# Designing a nanobody against bacterial ribosomal protein uL14

The target is uL14, a protein of the large subunit of the bacterial ribosome.

Target sequence: MIQRQSYLNVADNSGAKKVQMIGIPYALRQYVSVGDVVTVTVKEATPNGAAKKGKVYRAVVVRVAKELKRSDGSYIKFDDNAVILLNQYGESLGTRILGPIAREVRNRGFTKIASLAAEVV

The binder is a nanobody, a single antibody domain that mostly grips its target with three loops: CDR1, CDR2 and CDR3.

Starting binder sequence: QVQLVQSGGGLVQAGGSLRLSCAASVRISSIYVMGWYRQAPGKQRELVADIWSDGDTAYADSGKGRFTISRDNAKNTVYLQMNRLKPEDTAVYYCHALLDRRSPREAWGQGTQVTVSS

Predicted structure:
Amino acid sequence: MIQRQSYLNVADNSGAKKVQMIGIPYALRQYVSVGDVVTVTVKEATPNGAAKKGKVYRAVVVRVAKELKRSDGSYIKFDDNAVILLNQYGESLGTRILGPIAREVRNRGFTKIASLAAEVV
Amino acid sequence: QVQLVQSGGGLVQAGGSLRLSCAASVRISSIYVMGWYRQAPGKQRELVADIWSDGDTAYADSGKGRFTISRDNAKNTVYLQMNRLKPEDTAVYYCHALLDRRSPREAWGQGTQVTVSS
């Protein structure tokens, strides 16, 4: 379950390694899921990456560890909770996606992000 | 199309205050998140503050304790109150809206210059 101030992995190559979720509507904190946009602060980052430690970014959730029920009745879950950091244009701050992302990300209109992923599940 | 019209800004001495306004063409209570970005010369545009559809707020460290984001739903306007301004706050400030929870649909204001002199 993703909650307020939860730490999330970063599924892009922006240089950010760990982020903390600091901005979502209160009502969504127990129900944050794939395709949701949140605000995060970077807690761990490589020294030369596009993402900077201590800076705040918008991010889209691309993996959740809690089971996600789909409209066809099937379930999916991932091994972690992960986000992609967004630039000012709503595109990935990094140039590559690391690991799989949920197809809900594409279905909700993040098609450029989905196109960077090797695996959309 | 959602339009965001900014006002406020200008020149102020260090230690001073300014209030930026951003009026939306639709009900702001229906907008998922609005916020303020800023861009200093030669730097990337950075997020300063957010206000969400339920009124919850988030701040970047650079303005925490000095900046306050707020809204007036009746006027469809979001504000950024900036106090104890520093020369490093000098930038063009942009209002931004993300219209839906799970969509890249967005709108930007035209930008307003804030200049803080020493």

Residues are numbered sequentially along each chain, not by an antibody scheme. Every structure and every outcome here comes from a prediction model; nothing has been measured at the bench.

The site on the target mixes greasy and charged surface. Ile22, Ile24, Pro25, Val37, Val38, Val56 and Phe110 offer places to pack. Arg4, Lys55, Arg58 and Arg108 bring positive charge, and Asp36 brings negative charge. In the starting model, the binder's framework already meets this surface: Glu46 forms a salt bridge with the target's Lys55, while Leu47 and Ala60 pack on its Val56.

Each round changes one or two binder residues in the current lead, the best design so far. Try to answer before reading on.

## Polar side chains in the three CDRs

Round 1 starts from the original binder. Its Asp50, in CDR2, hydrogen-bonds to the target's Thr39 and forms a salt bridge with Arg58. Give me a call on D50N: keep, cut, or indifferent?

Result: Cut; binding is predicted to worsen by a wide margin, and the start remains the current lead. The model finds no placement it trusts. Asparagine is similar in size but uncharged, so the likely loss is the salt bridge to Arg58.

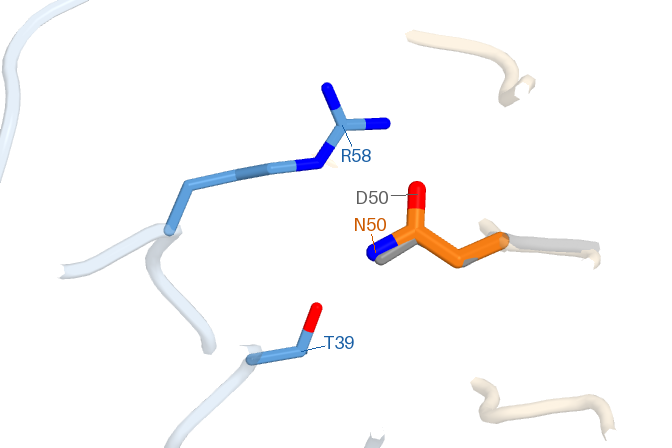
D50N, with the old side chain in gray, the new one in orange, and the target's Thr39 and Arg58 in blue, laid onto the earlier pose. Here and below, any dashes link polar atoms that lie close in one sampled model; the text goes by what most predictions agree on, which may be fewer bonds.

Round 2 turns to CDR1. The lead's Tyr32 packs on the target's Pro25, Leu28 and Val37, and its side chain hydrogen-bonds to the backbone of Val37. Might the Y32F variant be expected to bind the target more poorly?

Result: Yes, poorer binding is expected, and the lead stays. No dependable pose emerges. Phenylalanine keeps an aromatic ring but lacks the hydroxyl, so it cannot make that hydrogen bond, which probably matters.

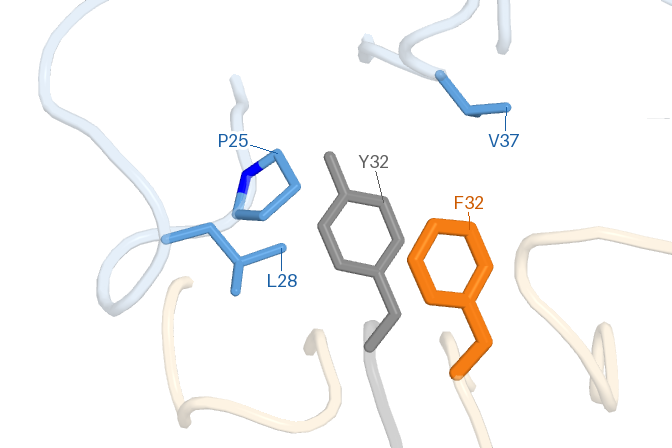
Y32F beside the target's Pro25, Leu28 and Val37.

Round 3 moves to CDR3. The lead's Arg101 packs on the target's Leu28 and Asp36, forms a salt bridge with Asp36, and hydrogen-bonds to the backbone of Tyr31. Its own backbone also bonds with that of Val37. Rate R101M as positive, negative, or null for affinity.

Result: Negative, most likely, and strongly so; the lead is unchanged. The model cannot settle the complex. Methionine is long but uncharged, so it cannot replace the salt bridge to Asp36.

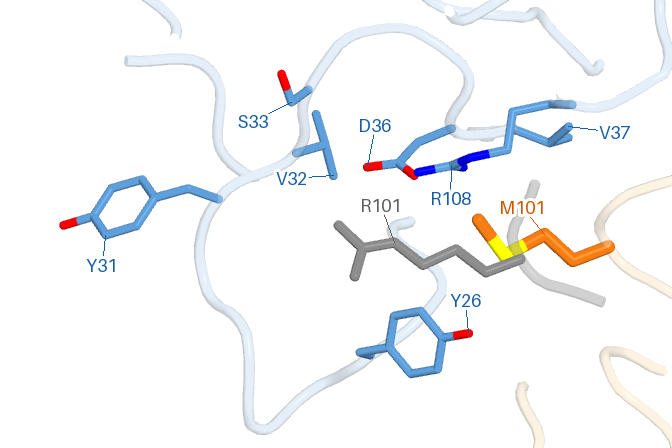
R101M among target residues including Tyr31, Asp36, Val37 and Arg108.

Round 4 returns to that same arginine, with the same contacts, and offers a shorter side chain. Give me a call on R101V: keep, cut, or indifferent?

Result: Cut; a large loss of binding is predicted, and the start is still the lead. Again the placement is unreliable. Valine, like methionine, has no charge to offer Asp36.

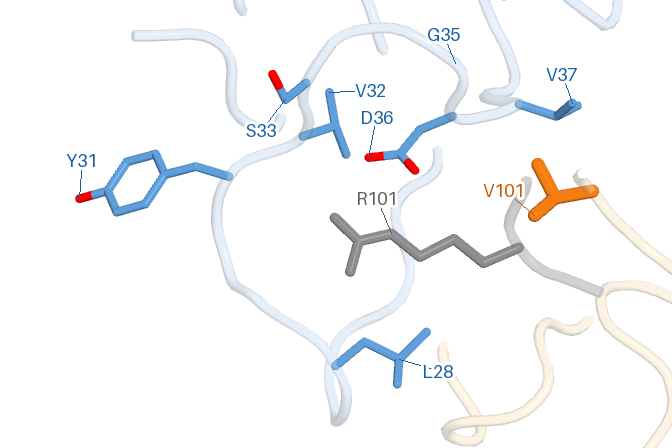
R101V with target residues including Leu28, Tyr31, Asp36 and Val37.

## CDR3 and its neighbor in CDR1

Round 5 looks one position earlier in CDR3. The lead's Asp100 makes no steady contact with the target. Might the D100L variant be expected to bind the target more poorly?

Result: No; it should bind far better, and it becomes the current lead. Leu100 now packs on the target's Val37, Arg108 and Phe110. The likely reason is that a greasy side chain suits this patch better than a charged one. Some contacts elsewhere shift too, including the loss of a salt bridge between the binder's Asp56 and the target's Arg29.

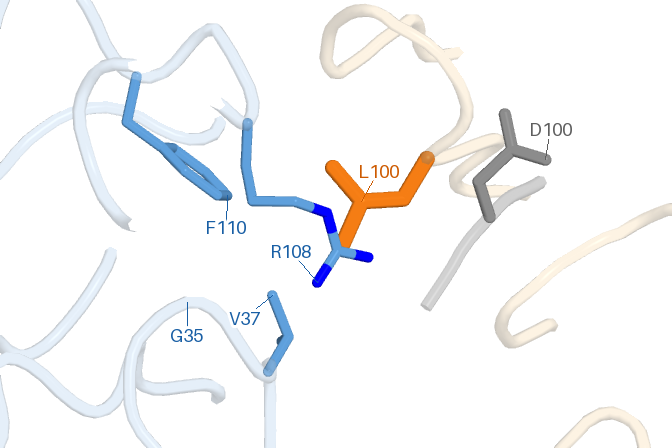
D100L near the target's Gly35, Val37, Arg108 and Phe110.

Round 6 makes two mutations in the D100L lead. Tyr32 packs on the target's Pro25 and Val37 and hydrogen-bonds to the backbone of Val37; Leu98, in CDR3, also packs on Val37. Rate Y32Q with L98N as positive, negative, or null for affinity.

Result: Negative, most likely, by a large margin; D100L remains the lead. The binder adopts a different pose. Gln32 keeps the bond to Val37's backbone but loses Pro25, and Asn98 swaps its packing for a hydrogen bond to Pro25's backbone. Trading greasy or aromatic surface for polar groups may be the cost, though the pair cannot be separated.

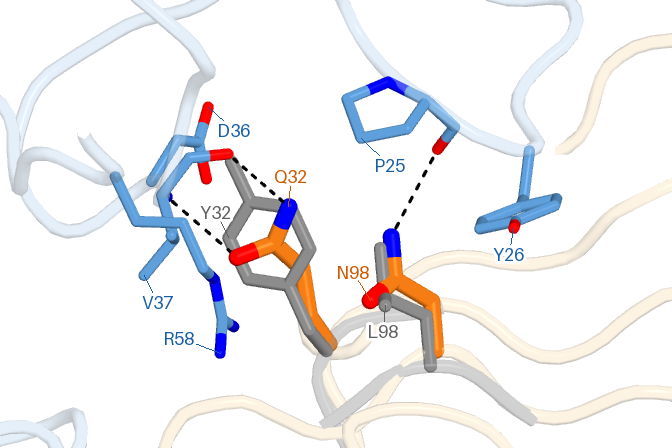
Y32Q and L98N around target residues including Pro25, Val37 and Arg58, with the old binder laid onto the new pose.

Round 7 revisits Arg101. In the D100L lead it only grazes the target's Arg108, and the earlier salt bridge to Asp36 is absent. Give me a call on R101G: keep, cut, or indifferent?

Result: Cut; binding is predicted to drop sharply, and the lead holds. Gly101 also just grazes Arg108, while the binder's Glu106 loses a hydrogen bond to Gly90's backbone. These small changes do not explain so large a drop.

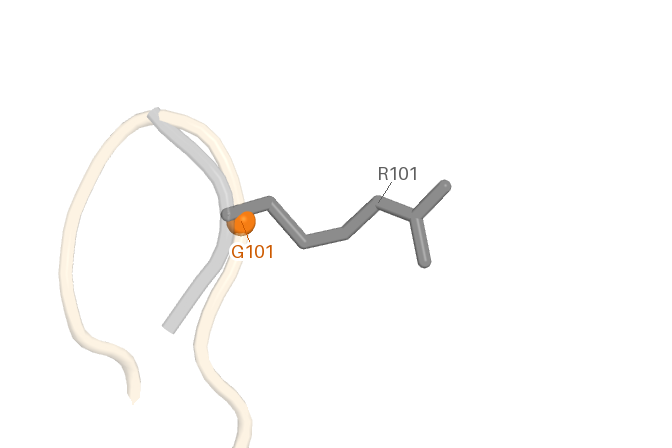
R101G, where no target residue lies close enough to be drawn.

## CDR2 and its surroundings

Round 8 pairs two mutations in the D100L lead: Y32F, at the tyrosine that packs on the target's Pro25 and Val37 and bonds to Val37's backbone, and D50S, at the aspartate that holds Thr39 and Arg58. Might the Y32F, D50S variant be expected to bind the target more poorly?

Result: Yes, much poorer binding is expected, and the lead stays put. The model offers no convincing pose. Serine is small and uncharged, so losing the salt bridge to Arg58 probably contributes, alongside whatever Y32F costs.

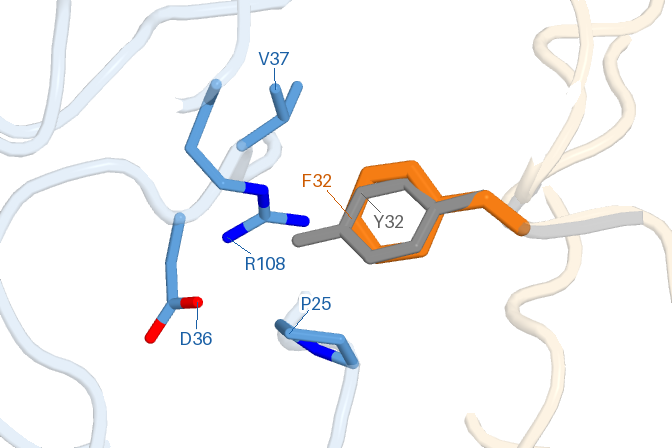
Y32F, from the pair with D50S, near the target's Pro25, Asp36, Val37 and Arg108, laid onto the earlier pose.

Round 9 keeps the D100L background and joins Y32F, at the same tyrosine, to D54N. Asp54, in CDR2, packs on the target's Tyr26 and Ala27 and hydrogen-bonds to Ala27's backbone. Rate this pair as positive, negative, or null for affinity.

Result: Negative, most likely, and heavily so; the lead does not change. The predicted complex is too uncertain to read. The lost tyrosine hydroxyl is a plausible factor, but the share due to D54N is unknown.

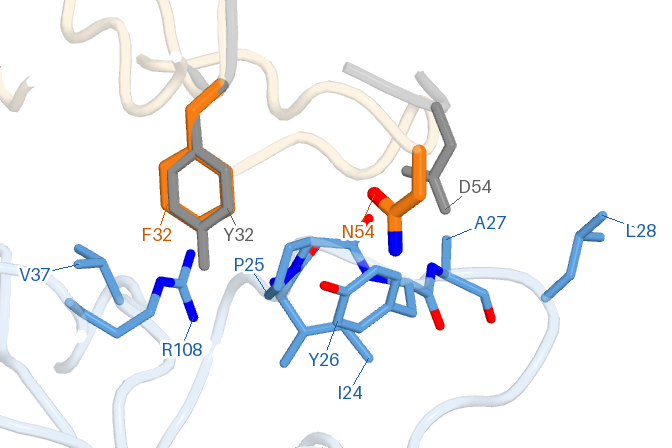
Y32F and D54N beside target residues including Pro25, Tyr26, Ala27 and Val37, laid onto the earlier pose.

Round 10 tests D56E with L100D, again on the D100L lead. Asp56, in CDR2, forms a salt bridge with the target's Arg4, bonds to Ile24's backbone and packs on Ala27. Leu100 packs on Val37, Arg108 and Phe110. Give me a call on the pair: keep, cut, or indifferent?

Result: Cut; binding is predicted to fall a long way, and D100L remains the lead. Glu56 keeps the salt bridge to Arg4 but loses the bond to Ile24, while Asp100 has no steady target contact. Losing the greasy side chain at 100 is a likely factor, though D56E may add to it.

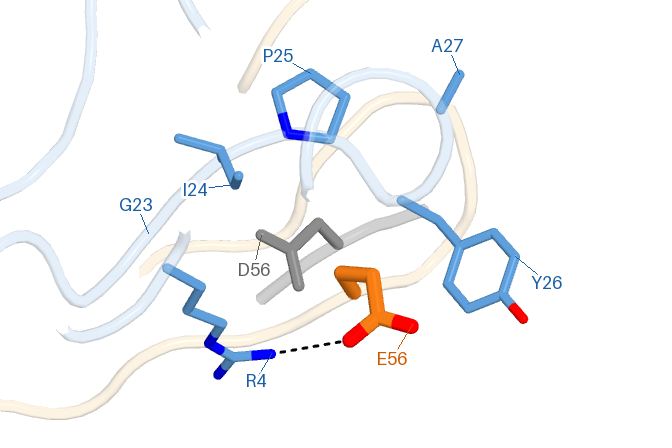
D56E near target residues including Arg4, Ile24, Tyr26 and Ala27.

Round 11 changes CDR3 twice in the same lead. Leu98 packs on the target's Val37, and Arg102 lies at the fringe of Asn107, Arg108 and Gly109. Might the L98Y, R102E variant be expected to bind the target more poorly?

Result: Yes, far poorer binding is expected, and the lead survives. No credible pose results. Tyrosine brings a polar group to a spot where leucine packs on a greasy residue, which may hurt; the effect of R102E cannot be separated.

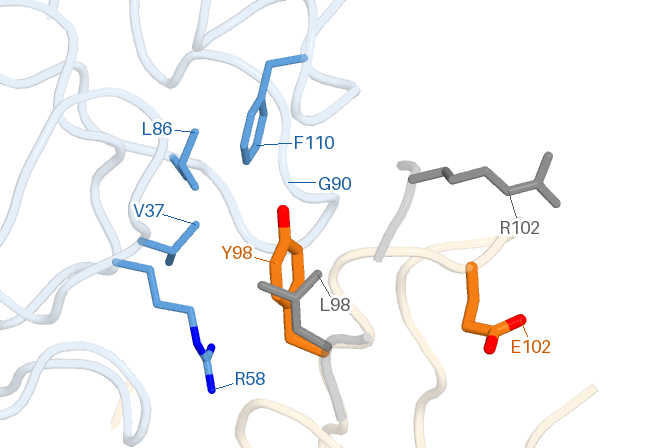
L98Y and R102E with target residues including Val37, Arg58, Gly90 and Phe110.

Round 12 makes two CDR2 mutations in the D100L lead. Asp50 holds the target's Thr39 and Arg58; Asp56 holds Arg4 and Ile24's backbone and packs on Ala27. Rate D50W with D56E as positive, negative, or null for affinity.

Result: Negative, most likely, with a large predicted loss; the lead is kept. The binding mode is left unresolved. Tryptophan is bulky and uncharged, so it cannot restore the salt bridge to Arg58, though D56E could also play a part.

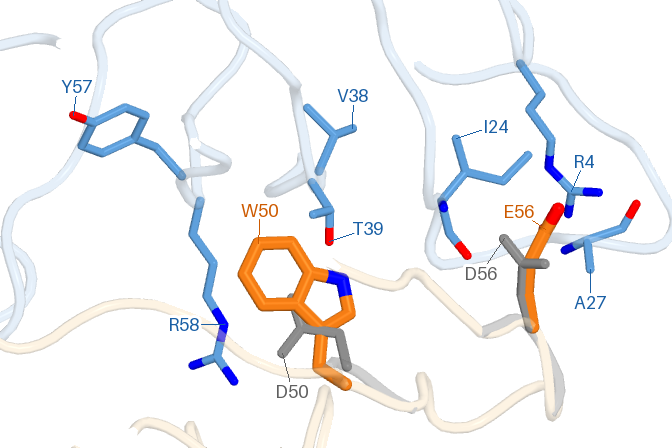
D50W and D56E near target residues including Arg4, Ile24, Thr39 and Arg58, laid onto the earlier pose.

## Where CDR2 and CDR3 meet the target

Round 13 still builds on D100L. Trp52, in CDR2, packs on the target's Gly23, Ile24, Pro25, Val37 and Val38. Pro104, in CDR3, packs on Gly109 and Phe110. Give me a call on W52F with P104V: keep, cut, or indifferent?

Result: Keep; binding is predicted to improve clearly, and this variant becomes the current lead. Phe52 gives up Val37 but gains Thr39, and Val104 keeps both of its partners. A smaller aromatic ring may suit the site, but the pair shares the credit.

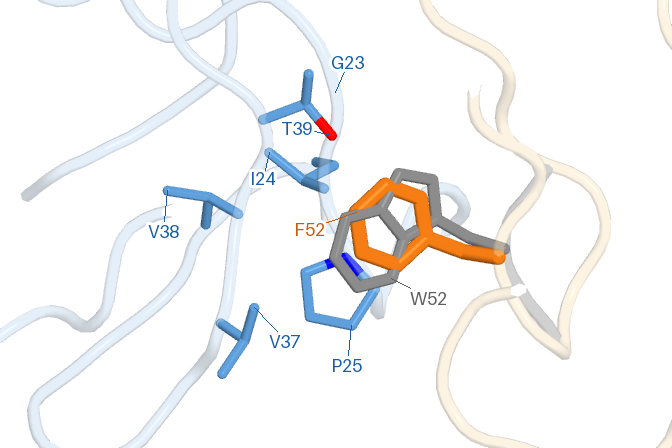
W52F against target residues including Ile24, Pro25, Val38 and Thr39.

Round 14 goes back to Leu100, which packs on the target's Val37, Arg108 and Phe110 in the new lead. Might the L100W variant be expected to bind the target more poorly?

Result: Yes, much poorer binding is expected, and the lead from round 13 stands. The model loses its confidence in the pose. Tryptophan is greasy too, but it is much larger than leucine and may be too big here.

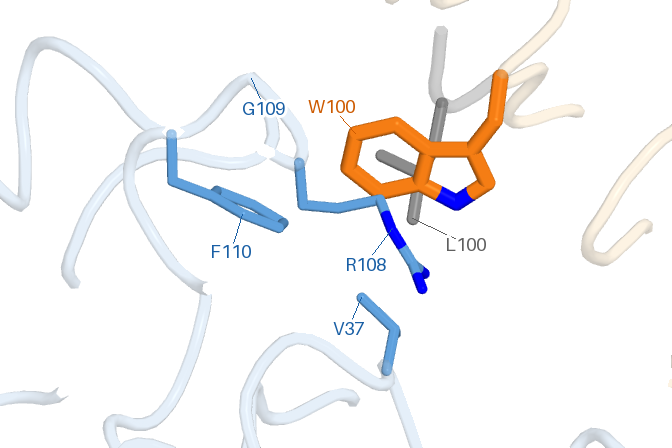
L100W near the target's Val37, Arg108, Gly109 and Phe110, laid onto the earlier pose.

Round 15 applies two mutations to the round 13 lead. Asp54 packs on the target's Tyr26 and hydrogen-bonds to Ala27's backbone; Glu106, in CDR3, packs on Tyr89. Rate D54G with E106T as positive, negative, or null for affinity.

Result: Positive, most likely, by a clear margin, so this variant takes over as the current lead. Gly54 merely skims Pro25 and Ala27, Thr106 still packs on Tyr89, and Val104 gains Gly90. The contacts do not account for the gain, and neither mutation can claim it alone.

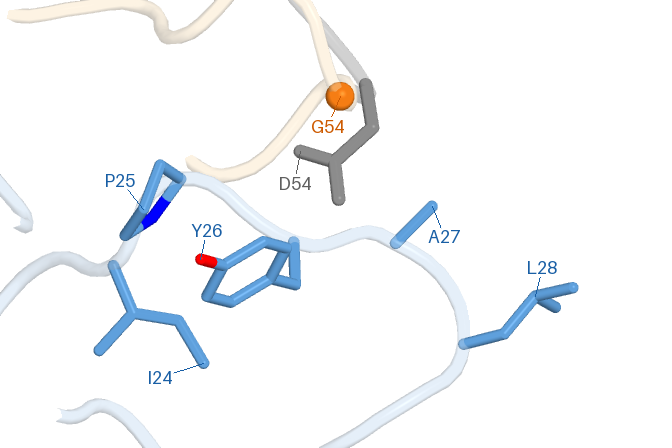
D54G beside target residues including Pro25, Tyr26 and Ala27.

## The three CDRs together

Round 16 works on the round 15 lead. Tyr32 packs on the target's Pro25 and Val37 and bonds to Val37's backbone; Phe52 packs on Gly23, Ile24, Pro25, Val38 and Thr39. Give me a call on Y32W with F52P: keep, cut, or indifferent?

Result: Cut; binding is predicted to be far worse, and the lead remains. Trp32 touches only Val37 and loses the hydrogen bond, while Pro52 is left with Pro25 alone. Losing the aromatic ring at 52 probably hurts, but the two changes are entangled.

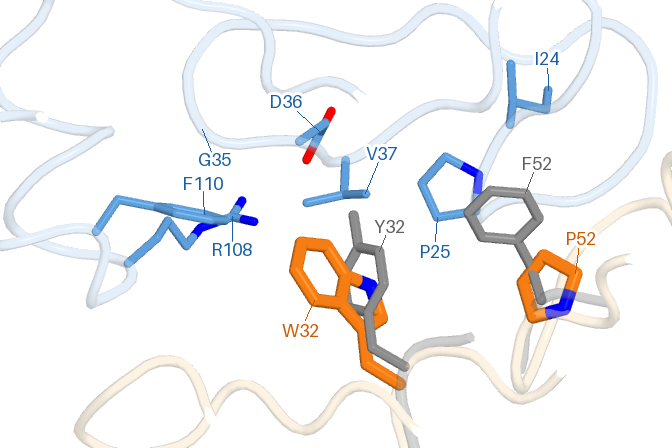
Y32W and F52P with target residues including Ile24, Pro25, Val37 and Phe110.

Round 17 uses the same lead. Thr57, in CDR2, just reaches the target's Ile22, and Leu100 packs on Val37, Arg108 and Phe110. Might the T57N, L100F variant be expected to bind the target more poorly?

Result: No; binding should be similar, and the round 15 lead is retained. Asn57 still just reaches Ile22, and Phe100 packs on the same three residues as leucine. Both side chains at 100 are greasy, which probably explains the tolerance.

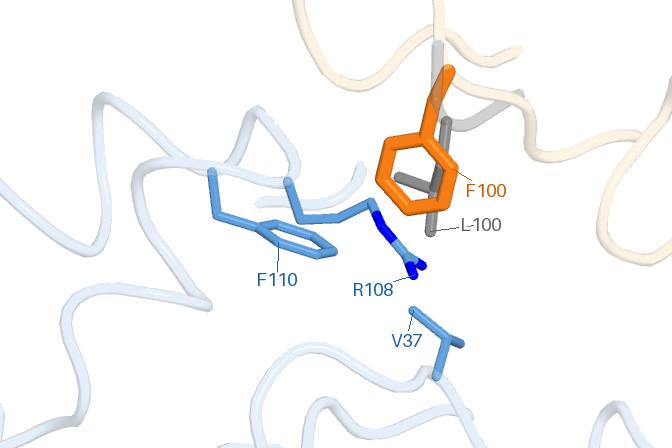
L100F packed near the target's Val37, Arg108 and Phe110.

Round 18 again starts from the round 15 lead. Phe52 has the five packing partners given in round 16; His96, in CDR3, hydrogen-bonds to the target's Arg58 and to Gln88's backbone. Rate F52I with H96Q as positive, negative, or null for affinity.

Result: Negative, most likely, by a plain margin, so the lead stands. Ile52 loses Val38 and Thr39, whereas Gln96 keeps both hydrogen bonds. The missing aromatic ring is the likelier culprit, though H96Q is not cleared.

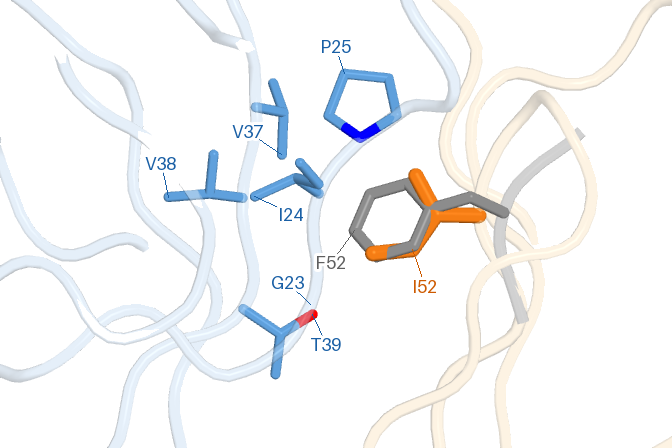
F52I near target residues including Ile24, Pro25, Val38 and Thr39.

Round 19 combines Y32F and D50W in that same lead. Tyr32 packs on the target's Pro25 and Val37 and bonds to Val37's backbone, and Asp50 still holds Thr39 and Arg58. Give me a call on the pair: keep, cut, or indifferent?

Result: Cut; a steep loss of binding is predicted, and the lead is unchanged. The complex has no reliable pose. The pair removes both the tyrosine hydroxyl and the aspartate's charge, and either loss could matter.

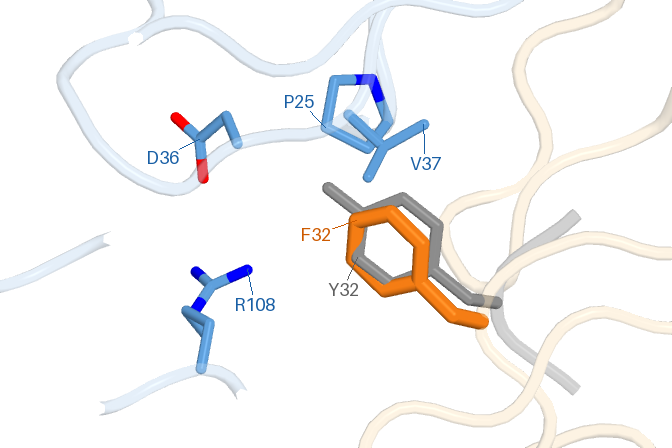
Y32F, from the pair with D50W, near the target's Pro25, Asp36, Val37 and Arg108.

## What this target wants from a binder

The overall best is the round 15 design, which carries D100L, W52F, P104V, D54G and E106T. It is predicted to bind far better than the start.

Best binder sequence: QVQLVQSGGGLVQAGGSLRLSCAASVRISSIYVMGWYRQAPGKQRELVADIFSGGDTAYADSGKGRFTISRDNAKNTVYLQMNRLKPEDTAVYYCHALLLRRSVRTAWGQGTQVTVSS

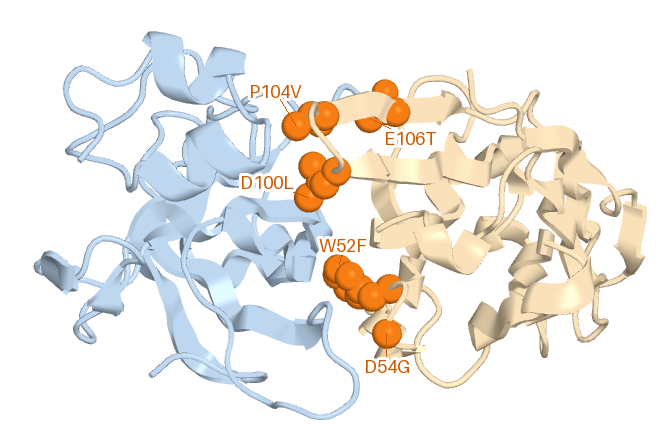
The whole complex, with the target in pale blue, the binder in pale orange, and the side chains that differ from the start as orange spheres.

The predictions favor a greasy side chain of moderate size at binder position 100, facing the target's Val37, Arg108 and Phe110. Leucine gives a large gain on its own, and phenylalanine looks equivalent, though it was tried alongside T57N. Aspartate and tryptophan are best avoided.

They also favor a negative charge at position 50, opposite the target's Arg58. Asparagine fails there alone, and serine and tryptophan fail in pairs. At position 32, tyrosine combines packing with a hydrogen bond to Val37's backbone. Phenylalanine alone is worse, while the evidence against glutamine and tryptophan comes only from pairs.

Arginine at 101 is worth keeping, since methionine, valine and glycine all do far worse. Its salt bridge to Asp36 appears in the starting model but not in the later one, so the reason remains partly open.

At position 52, an aromatic ring seems to suit the strip from Gly23 to Pro25 and the nearby Val38 and Thr39. Phenylalanine arrives with a gain, and proline and isoleucine with losses, but always in company. The same caution applies to valine at 104, glycine at 54 and threonine at 106, which belong to winning pairs, and to leucine at 98 and aspartate at 56, whose replacements appear only in losing ones.